# Side-chain recognition between a minibinder and a bacterial OCH1-like protein

The target was a bacterial protein, or possibly one domain of it, from the family of mannosyltransferase OCH1 and related enzymes.

Target sequence: MIPKIIHYCWFGRSPLSELTKQCIASWEKYCPEYKIIRWDENNVDLNSCSFVRQAYKEKKWAFVSDYVRLKVVNEYGGIYLDTDVELIKPLDDLLIYPAYIGL

Starting binder sequence: MSNEKFVKFLKDIIDILSKMEKEKGDSKEILKVMKEFEEEVLKEMPKSSFGNEPPEVIEFQELMLKHYENGKLSIKEMIRILKMLVEFLLKLFQ

Co-folded model of the target and the binder:
């Protein structure tokens, strides 16, 4: 059983965009049993891997997010959603599809 | 100096990964590239004052493979993420 956790990343210390807020609201609406975890500078140890630390200094947010995503999904289970993904139905209907389908 | 050969290798890998993105490379192709990348990182990657140690790079690639083997990472995602890693490394050594 996959843990009912949705992970997302938001690096760069900027406020969430209105589009991102809308996407997260769709996750809350369609997946009320899921815990939604934001990963950012306040809860990620960006100094644990030297090339990730350097990538952060160079403002490579997408790369940092990919690194963190792989680490946290490996450690805690659950699923990762990009912050531009708006759901239109529950994720439980989607979890029977292979990951290569691209959610 | 010693970076030039490694930089050339990284540029070649980026070109291969870019073609795979456009032409929908398969698992055999990406796994071959990942093996070549690992071998070259272990043998030739210059030590950097920024702490870009070969074990950290290899560990990240092995993490990608683990997710792929567990059905949690698609071939398309592996190509994209590996390309981003290689592009970042290229910037560190240019």
């Amino acid at each position: 059983m996959i843990p009912k956790i949705i992970h997302y990343c938001w690096f760069g210390r900027s406020p969430l965009s209105e589009l991102t807020k809308q996407c997260i609201a769709s996750w809350e609406k369609y997946c009320p049993e899921y815990k939604i975890i934001r990963w950012d500078e306040n809860n990620v140890d960006l100094n644990s891997c030297s090339f990730v630390r350097q990538a952060y200094k160079e403002k490579k947010w997408a790369f940092v997010s990919d690194y963190v995503r792989l680490k946290v999904v490996n450690e805690y289970g659950g699923i990762y959603l990009d912050t531009d993904v708006e759901l239109i139905k529950p994720l439980d209907d989607l979890l029977i599809y292979p990951a290569y389908i691209g959610l | 100096m010693s970076n030039e050969k490694f930089v050339k290798f990284l540029k070649d890998i980026i070109d291969i990964l870019s073609k795979m993105e456009k032409e929908k490379g398969d698992s055999k192709e990406i796994l071959k590239v990942m093996k070549e990348f690992e071998e070259e990182v272990l043998k030739e990657m210059p030590k950097s004052s920024f702490g870009n140690e070969p074990p950290e790079v290899i560990e990240f690639q092995e993490l990608m493979l683990k997710h792929y083997e567990n059905g949690k990472l698609s071939i398309k995602e592996m190509i994209r993420i590996l390309k981003m890693l290689v592009e970042f490394l290229l910037k560190l050594f240019q």

However plausible, the structures and binding effects described here were computed, not measured.

## 1. E53→D

Binder E53, in helix 3, only grazed target S50. Against the starting design, E53→D was predicted to leave binding essentially unchanged. The shorter acid made no lasting contact, but there had probably been little to lose. The starting design remained the current lead.

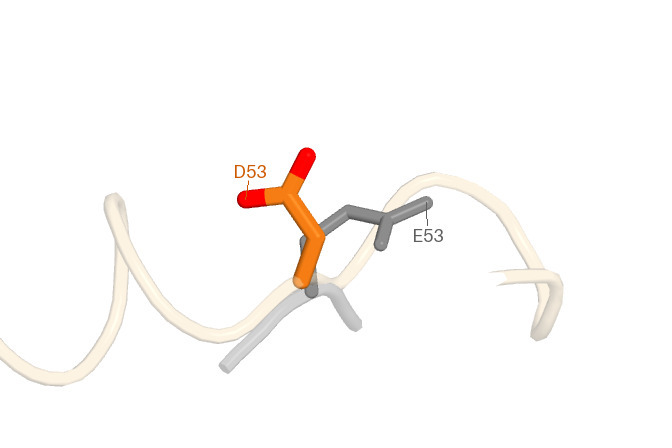
E53→D, with the old side chain gray and the new one orange; target residues, blue in other close-ups, are too distant to appear. Here and below, any dashes link polar atoms that lie close in one sampled model; some don't hold up in repeat predictions, and the text doesn't count them.

## 2. F50→Y + M64→F

Binder loop residue F50 brushed target S50, R53 and Q54, while M64 in helix 3 brushed target L70. F50→Y + M64→F was likely a major setback. Y50 hydrogen-bonded to target Q54 and F64 rested on target L70, added contacts that did not explain the loss.

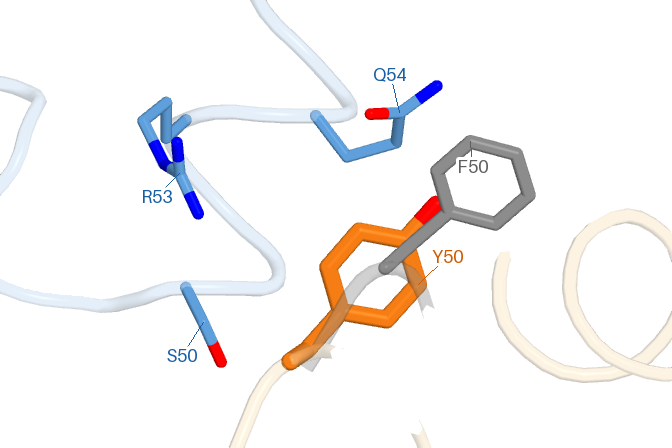
F50→Y beside target S50, R53 and Q54.

## 3. F60→W + L85→M

Binder F60 in helix 3 lay against target F51, F63, Y67 and L70, and L85 in helix 4 shared the two phenylalanines. The prediction for F60→W + L85→M was that binding deteriorated. Both positions lost target F51, although binder E53 and L89 now reached it, and M85 only skimmed target F63. The larger indole may have fitted this hydrophobic patch poorly, but its effect was not isolated.

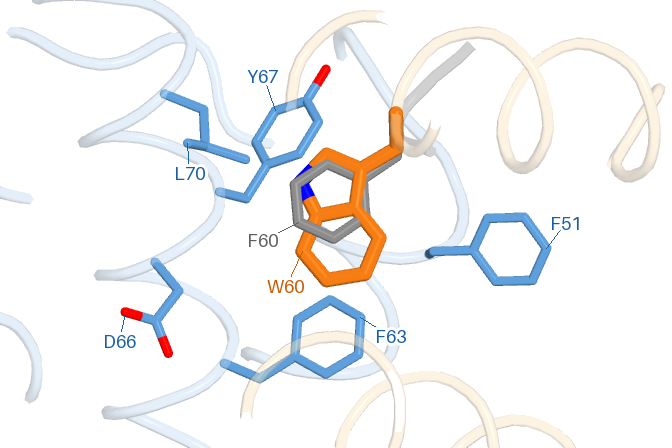
F60→W among target F51, F63, D66, Y67 and L70.

## 4. R80→E + L85→M

In binder helix 4, R80 formed a salt bridge with target D66, close to the like charge of target R69, and L85 met target F51 and F63. R80→E + L85→M sharply worsened modelled binding. M85 kept both partners, whereas E80 had no stable contact, suggesting that the charge reversal was the costlier replacement.

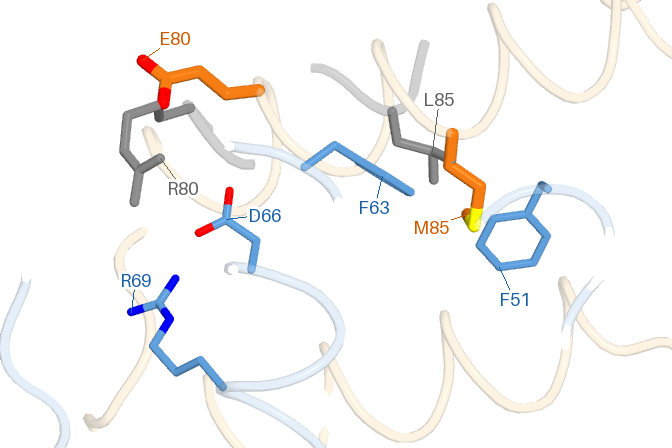
R80→E and L85→M with target F51, F63, D66 and R69.

## 5. L63→H + I81→P

Binder L63 in helix 3 pressed against target L70, K71 and N74, and I81 in helix 4 against target D66. For L63→H + I81→P, the computed verdict was strongly unfavorable. The mutant could not be placed reliably on the target. Proline may have disrupted helix 4, and polar histidine may have substituted poorly for leucine.

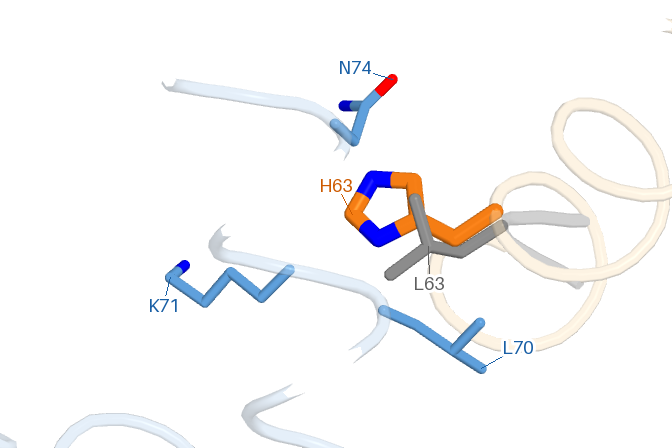
L63→H near target L70, K71 and N74.

## 6. R80→E

Binder R80, the salt-bridge partner of target D66, was next replaced alone. With R80→E, predicted affinity fell steeply, and no dependable bound arrangement emerged. The reversal was thus sufficient for a large loss without L85→M, probably because it turned attraction to target D66 into repulsion, for which nearby target R69 did not compensate.

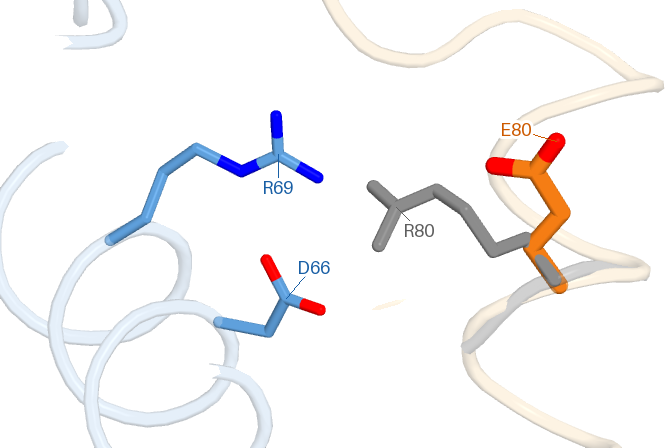
R80→E near target D66 and R69.

## 7. F50→L + R80→Y

Binder F50 lightly touched target S50, R53 and Q54, while R80 paired with target D66. Against the current lead, F50→L + R80→Y was predicted to give a comparable binder, and it was not kept. L50 rested on target Q54 and made a backbone hydrogen bond to target R53; Y80 just reached D66. The salt bridge was apparently dispensable here, perhaps because tyrosine supplied bulk without negative charge, or because the loop contacts compensated.

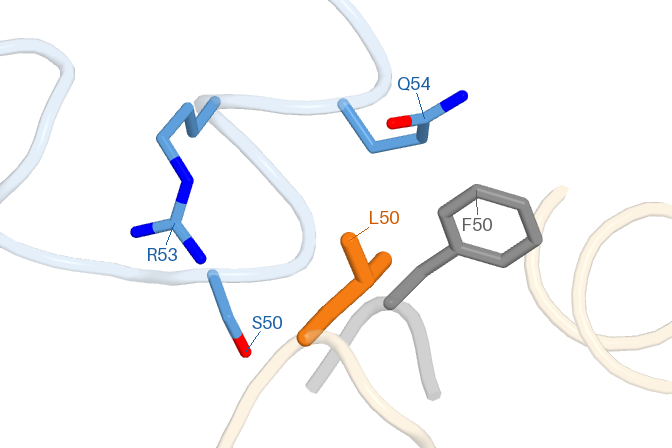
F50→L beside target S50, R53 and Q54.

## 8. L92→K

Binder L92, near the end of helix 4, made glancing contact with target Q54. L92→K was likely a wash, and the current lead stood. The lysine found no regular partner, and may have been tolerated because its charge could remain in water at the interface rim.

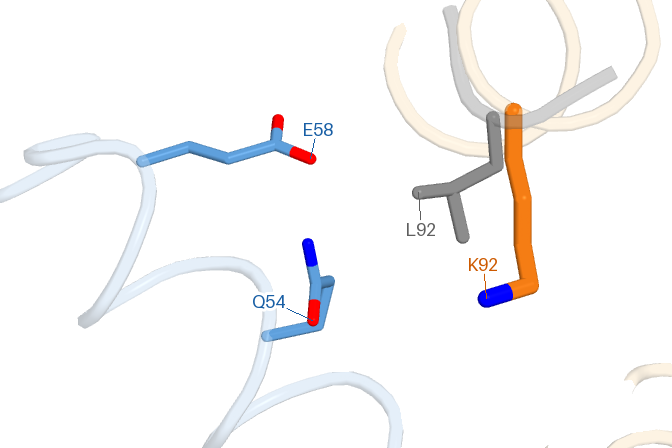
L92→K near target Q54 and E58.

## 9. M64→I + L92→M

Binder M64 and L92 had only marginal contact with target L70 and Q54, respectively. The prediction for M64→I + L92→M was that binding improved, and this mutant became the current lead. I64 settled against target L70 and M92 against target F51, although binder K66 lost its packing against target N74. Fuller coverage of these two hydrophobic target residues plausibly helped, but neither replacement could be credited alone.

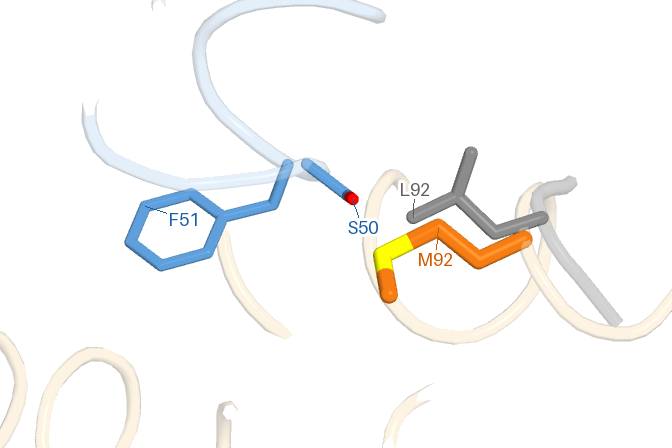
L92→M with target S50 and F51, the old binder superimposed on the new pose.

## 10. F60→I + L85→I

Binder F60 spanned target F51, F63, Y67 and L70, and L85 adjoined the first two. F60→I + L85→I worsened computed binding. I60 retained only Y67 and I85 only F63. Binder L73 also lost target L70, despite new contacts from binder K72 and L89 to target R69 and F51. Hydrophobicity alone seemed insufficient: isoleucine, branched near the backbone, probably lacked the reach or shape to cover this patch.

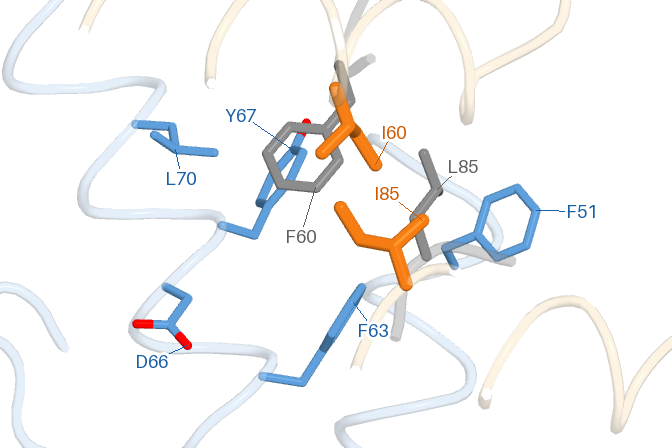
F60→I and L85→I among target F51, F63, D66, Y67 and L70.

## 11. K72→L + E77→L

Binder loop residue K72 skimmed target V73, G78 and G102, while E77 in helix 4 only grazed target R69 in this model of the current lead. For K72→L + E77→L, the predicted verdict was unfavorable. L72 brushed target V73, and L77 brushed target R69 and G102. Two charges had apparently been exchanged for nonpolar groups that found little burial.

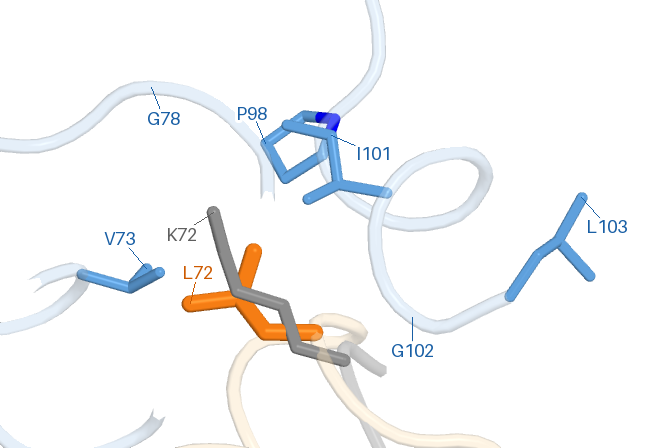
K72→L with nearby target residues including V73, G78 and G102.

## 12. F88→V

Binder F88 in helix 4 lay against target F51, Q54, A55 and F63. With F88→V, predicted affinity rose, and the mutant became the current lead. Valine kept all those partners and binder M92 gained target Q54, although binder K91 lost its salt bridge to target E58. The ring may have been bulkier than the site required, with valine letting the helix seat more comfortably.

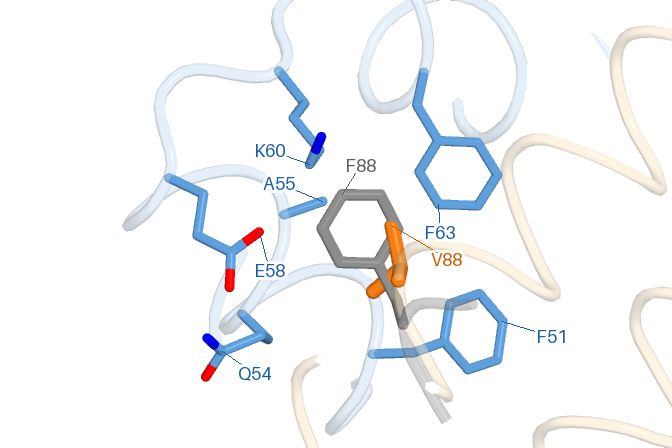
F88→V among target F51, Q54, A55, E58, K60 and F63.

## 13. E77→D + I81→T

In the current lead, binder E77 formed a salt bridge with target R69, and I81 rested on target D66. E77→D + I81→T was predicted to make a poorer binder. D77 had no persistent contact and T81 merely brushed target D66 and L70; binder L73 and V88 also lost target L70 and Q54, respectively. Both new side chains were smaller, so insufficient reach was a plausible cause.

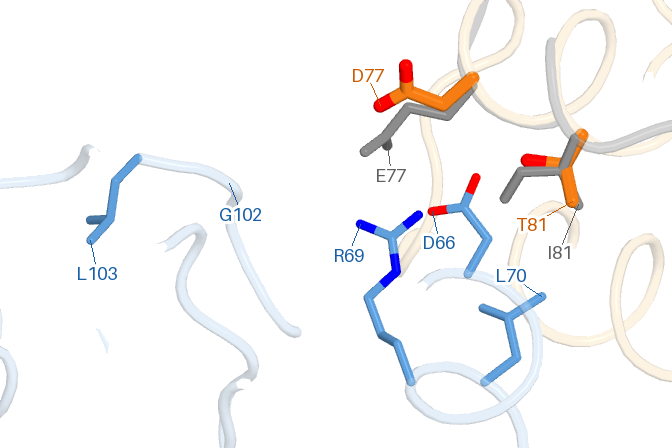
E77→D and I81→T with target D66, R69, L70, G102 and L103.

## 14. L73→I + R80→A

Binder loop residue L73 leaned on target L70, while R80 paired with target D66. L73→I + R80→A was likely a severe setback. Neither new residue held a contact, and the binder shifted, losing the salt bridge from its E77 to target R69 and packing from its H67 and M92 to target N74 and S50. Removing a hydrophobic and an electrostatic support together may have unseated it.

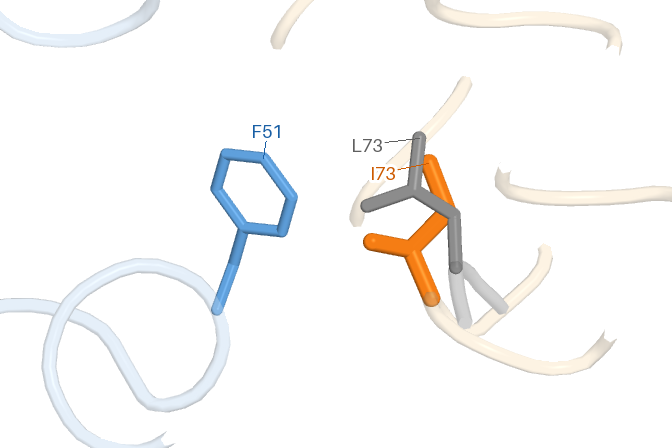
L73→I with target F51, the old binder superimposed on the new pose.

## 15. H67→M + M84→G

Binder H67 in helix 3 touched target L70 and N74 and hydrogen-bonded to the L70 backbone; M84 in helix 4 covered target A62 and F63. The prediction for H67→M + M84→G was that binding held steady, and the pair was not adopted. M67 lacked the hydrogen bond but added target V73, while G84 scarcely reached F63. A gain at one site may have offset a loss at the other.

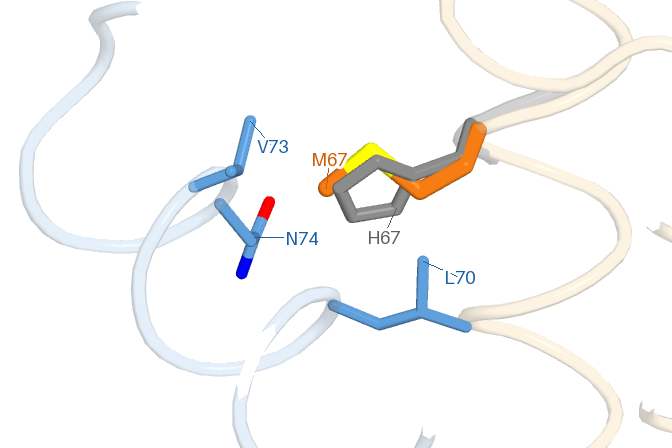
H67→M beside target L70, V73 and N74.

## 16. I64→V + K66→R

In binder helix 3, I64 met target L70 and K66 hydrogen-bonded to target N74. I64→V + K66→R weakened modelled binding. V64 still met L70, but R66 only grazed N74. The lost hydrogen bond, the smaller hydrophobic surface of valine, or both could have been responsible.

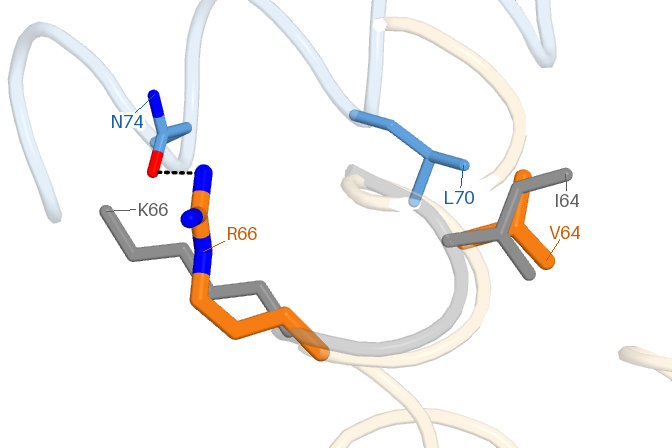
I64→V and K66→R with target L70 and N74.

## 17. E53→D + P54→V

In binder helix 3, E53 now rested on target S50, while P54 had no stable target contact. For E53→D + P54→V, the computed verdict was neutral, and the current lead stood. D53 hydrogen-bonded to the backbone and side chain of target S50, and V54 remained unengaged. The new bonds may have done little more than replace bonds to water.

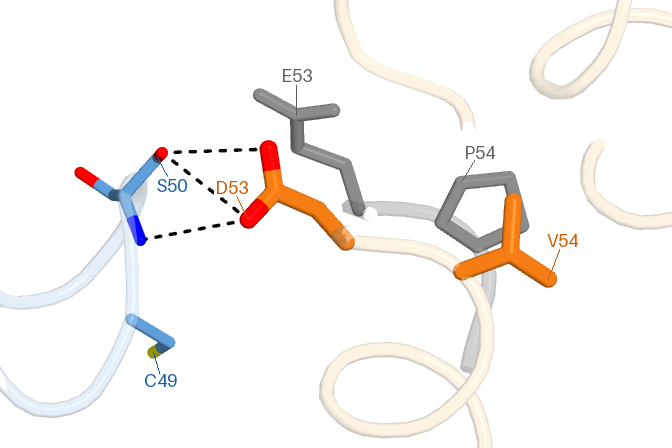
E53→D and P54→V near target C49 and S50.

## The final design and the target's preferences

The best design was mutant 12, which carried M64→I + F88→V + L92→M and was predicted to bind far better than the starting design.

Final binder sequence: MSNEKFVKFLKDIIDILSKMEKEKGDSKEILKVMKEFEEEVLKEMPKSSFGNEPPEVIEFQELILKHYENGKLSIKEMIRILKMLVEVLLKMFQ

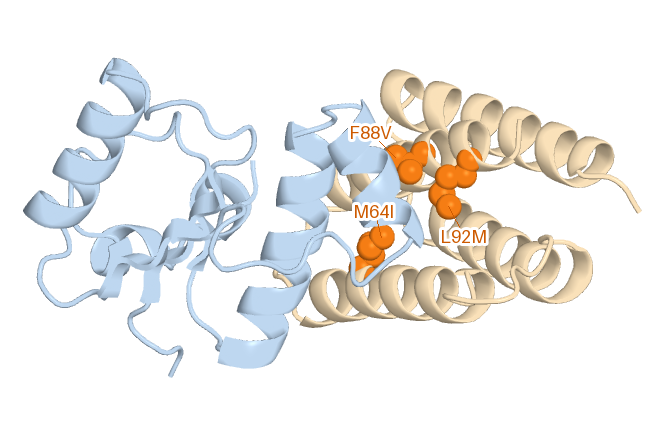
The final complex, with the target pale blue, the binder pale orange and the side chains that differ from the start as orange spheres.

The predictions favored a close hydrophobic fit of binder helices 3 and 4 over target F51, F63, Y67 and L70. On the binder, this meant a phenyl ring at 60, leucines at 63, 73 and 85, isoleucine at 64, compact valine at 88 and flexible methionine at 92. Of these preferences, valine over phenylalanine at 88 was the one demonstrated by a single replacement.

Around that core, the favored design kept polar side chains long enough to reach their partners: binder R80 to target D66, binder E77 to target R69, and binder K66 to target N74. Binder E56 hydrogen-bonded to target S50 but was never varied. Binder positions 53, 54, 67 and 84 tolerated the replacements tried.

The predictions most clearly disfavored glutamate at binder position 80. Paired replacements also argued against proline within helix 4, a larger or smaller residue at 60, shorter side chains at 77 and 81, and giving up the contacts of 73 and 80 together. Added contacts did not always improve predicted binding; the gains came with aliphatic side chains that appeared to match the space available around target F51 and L70.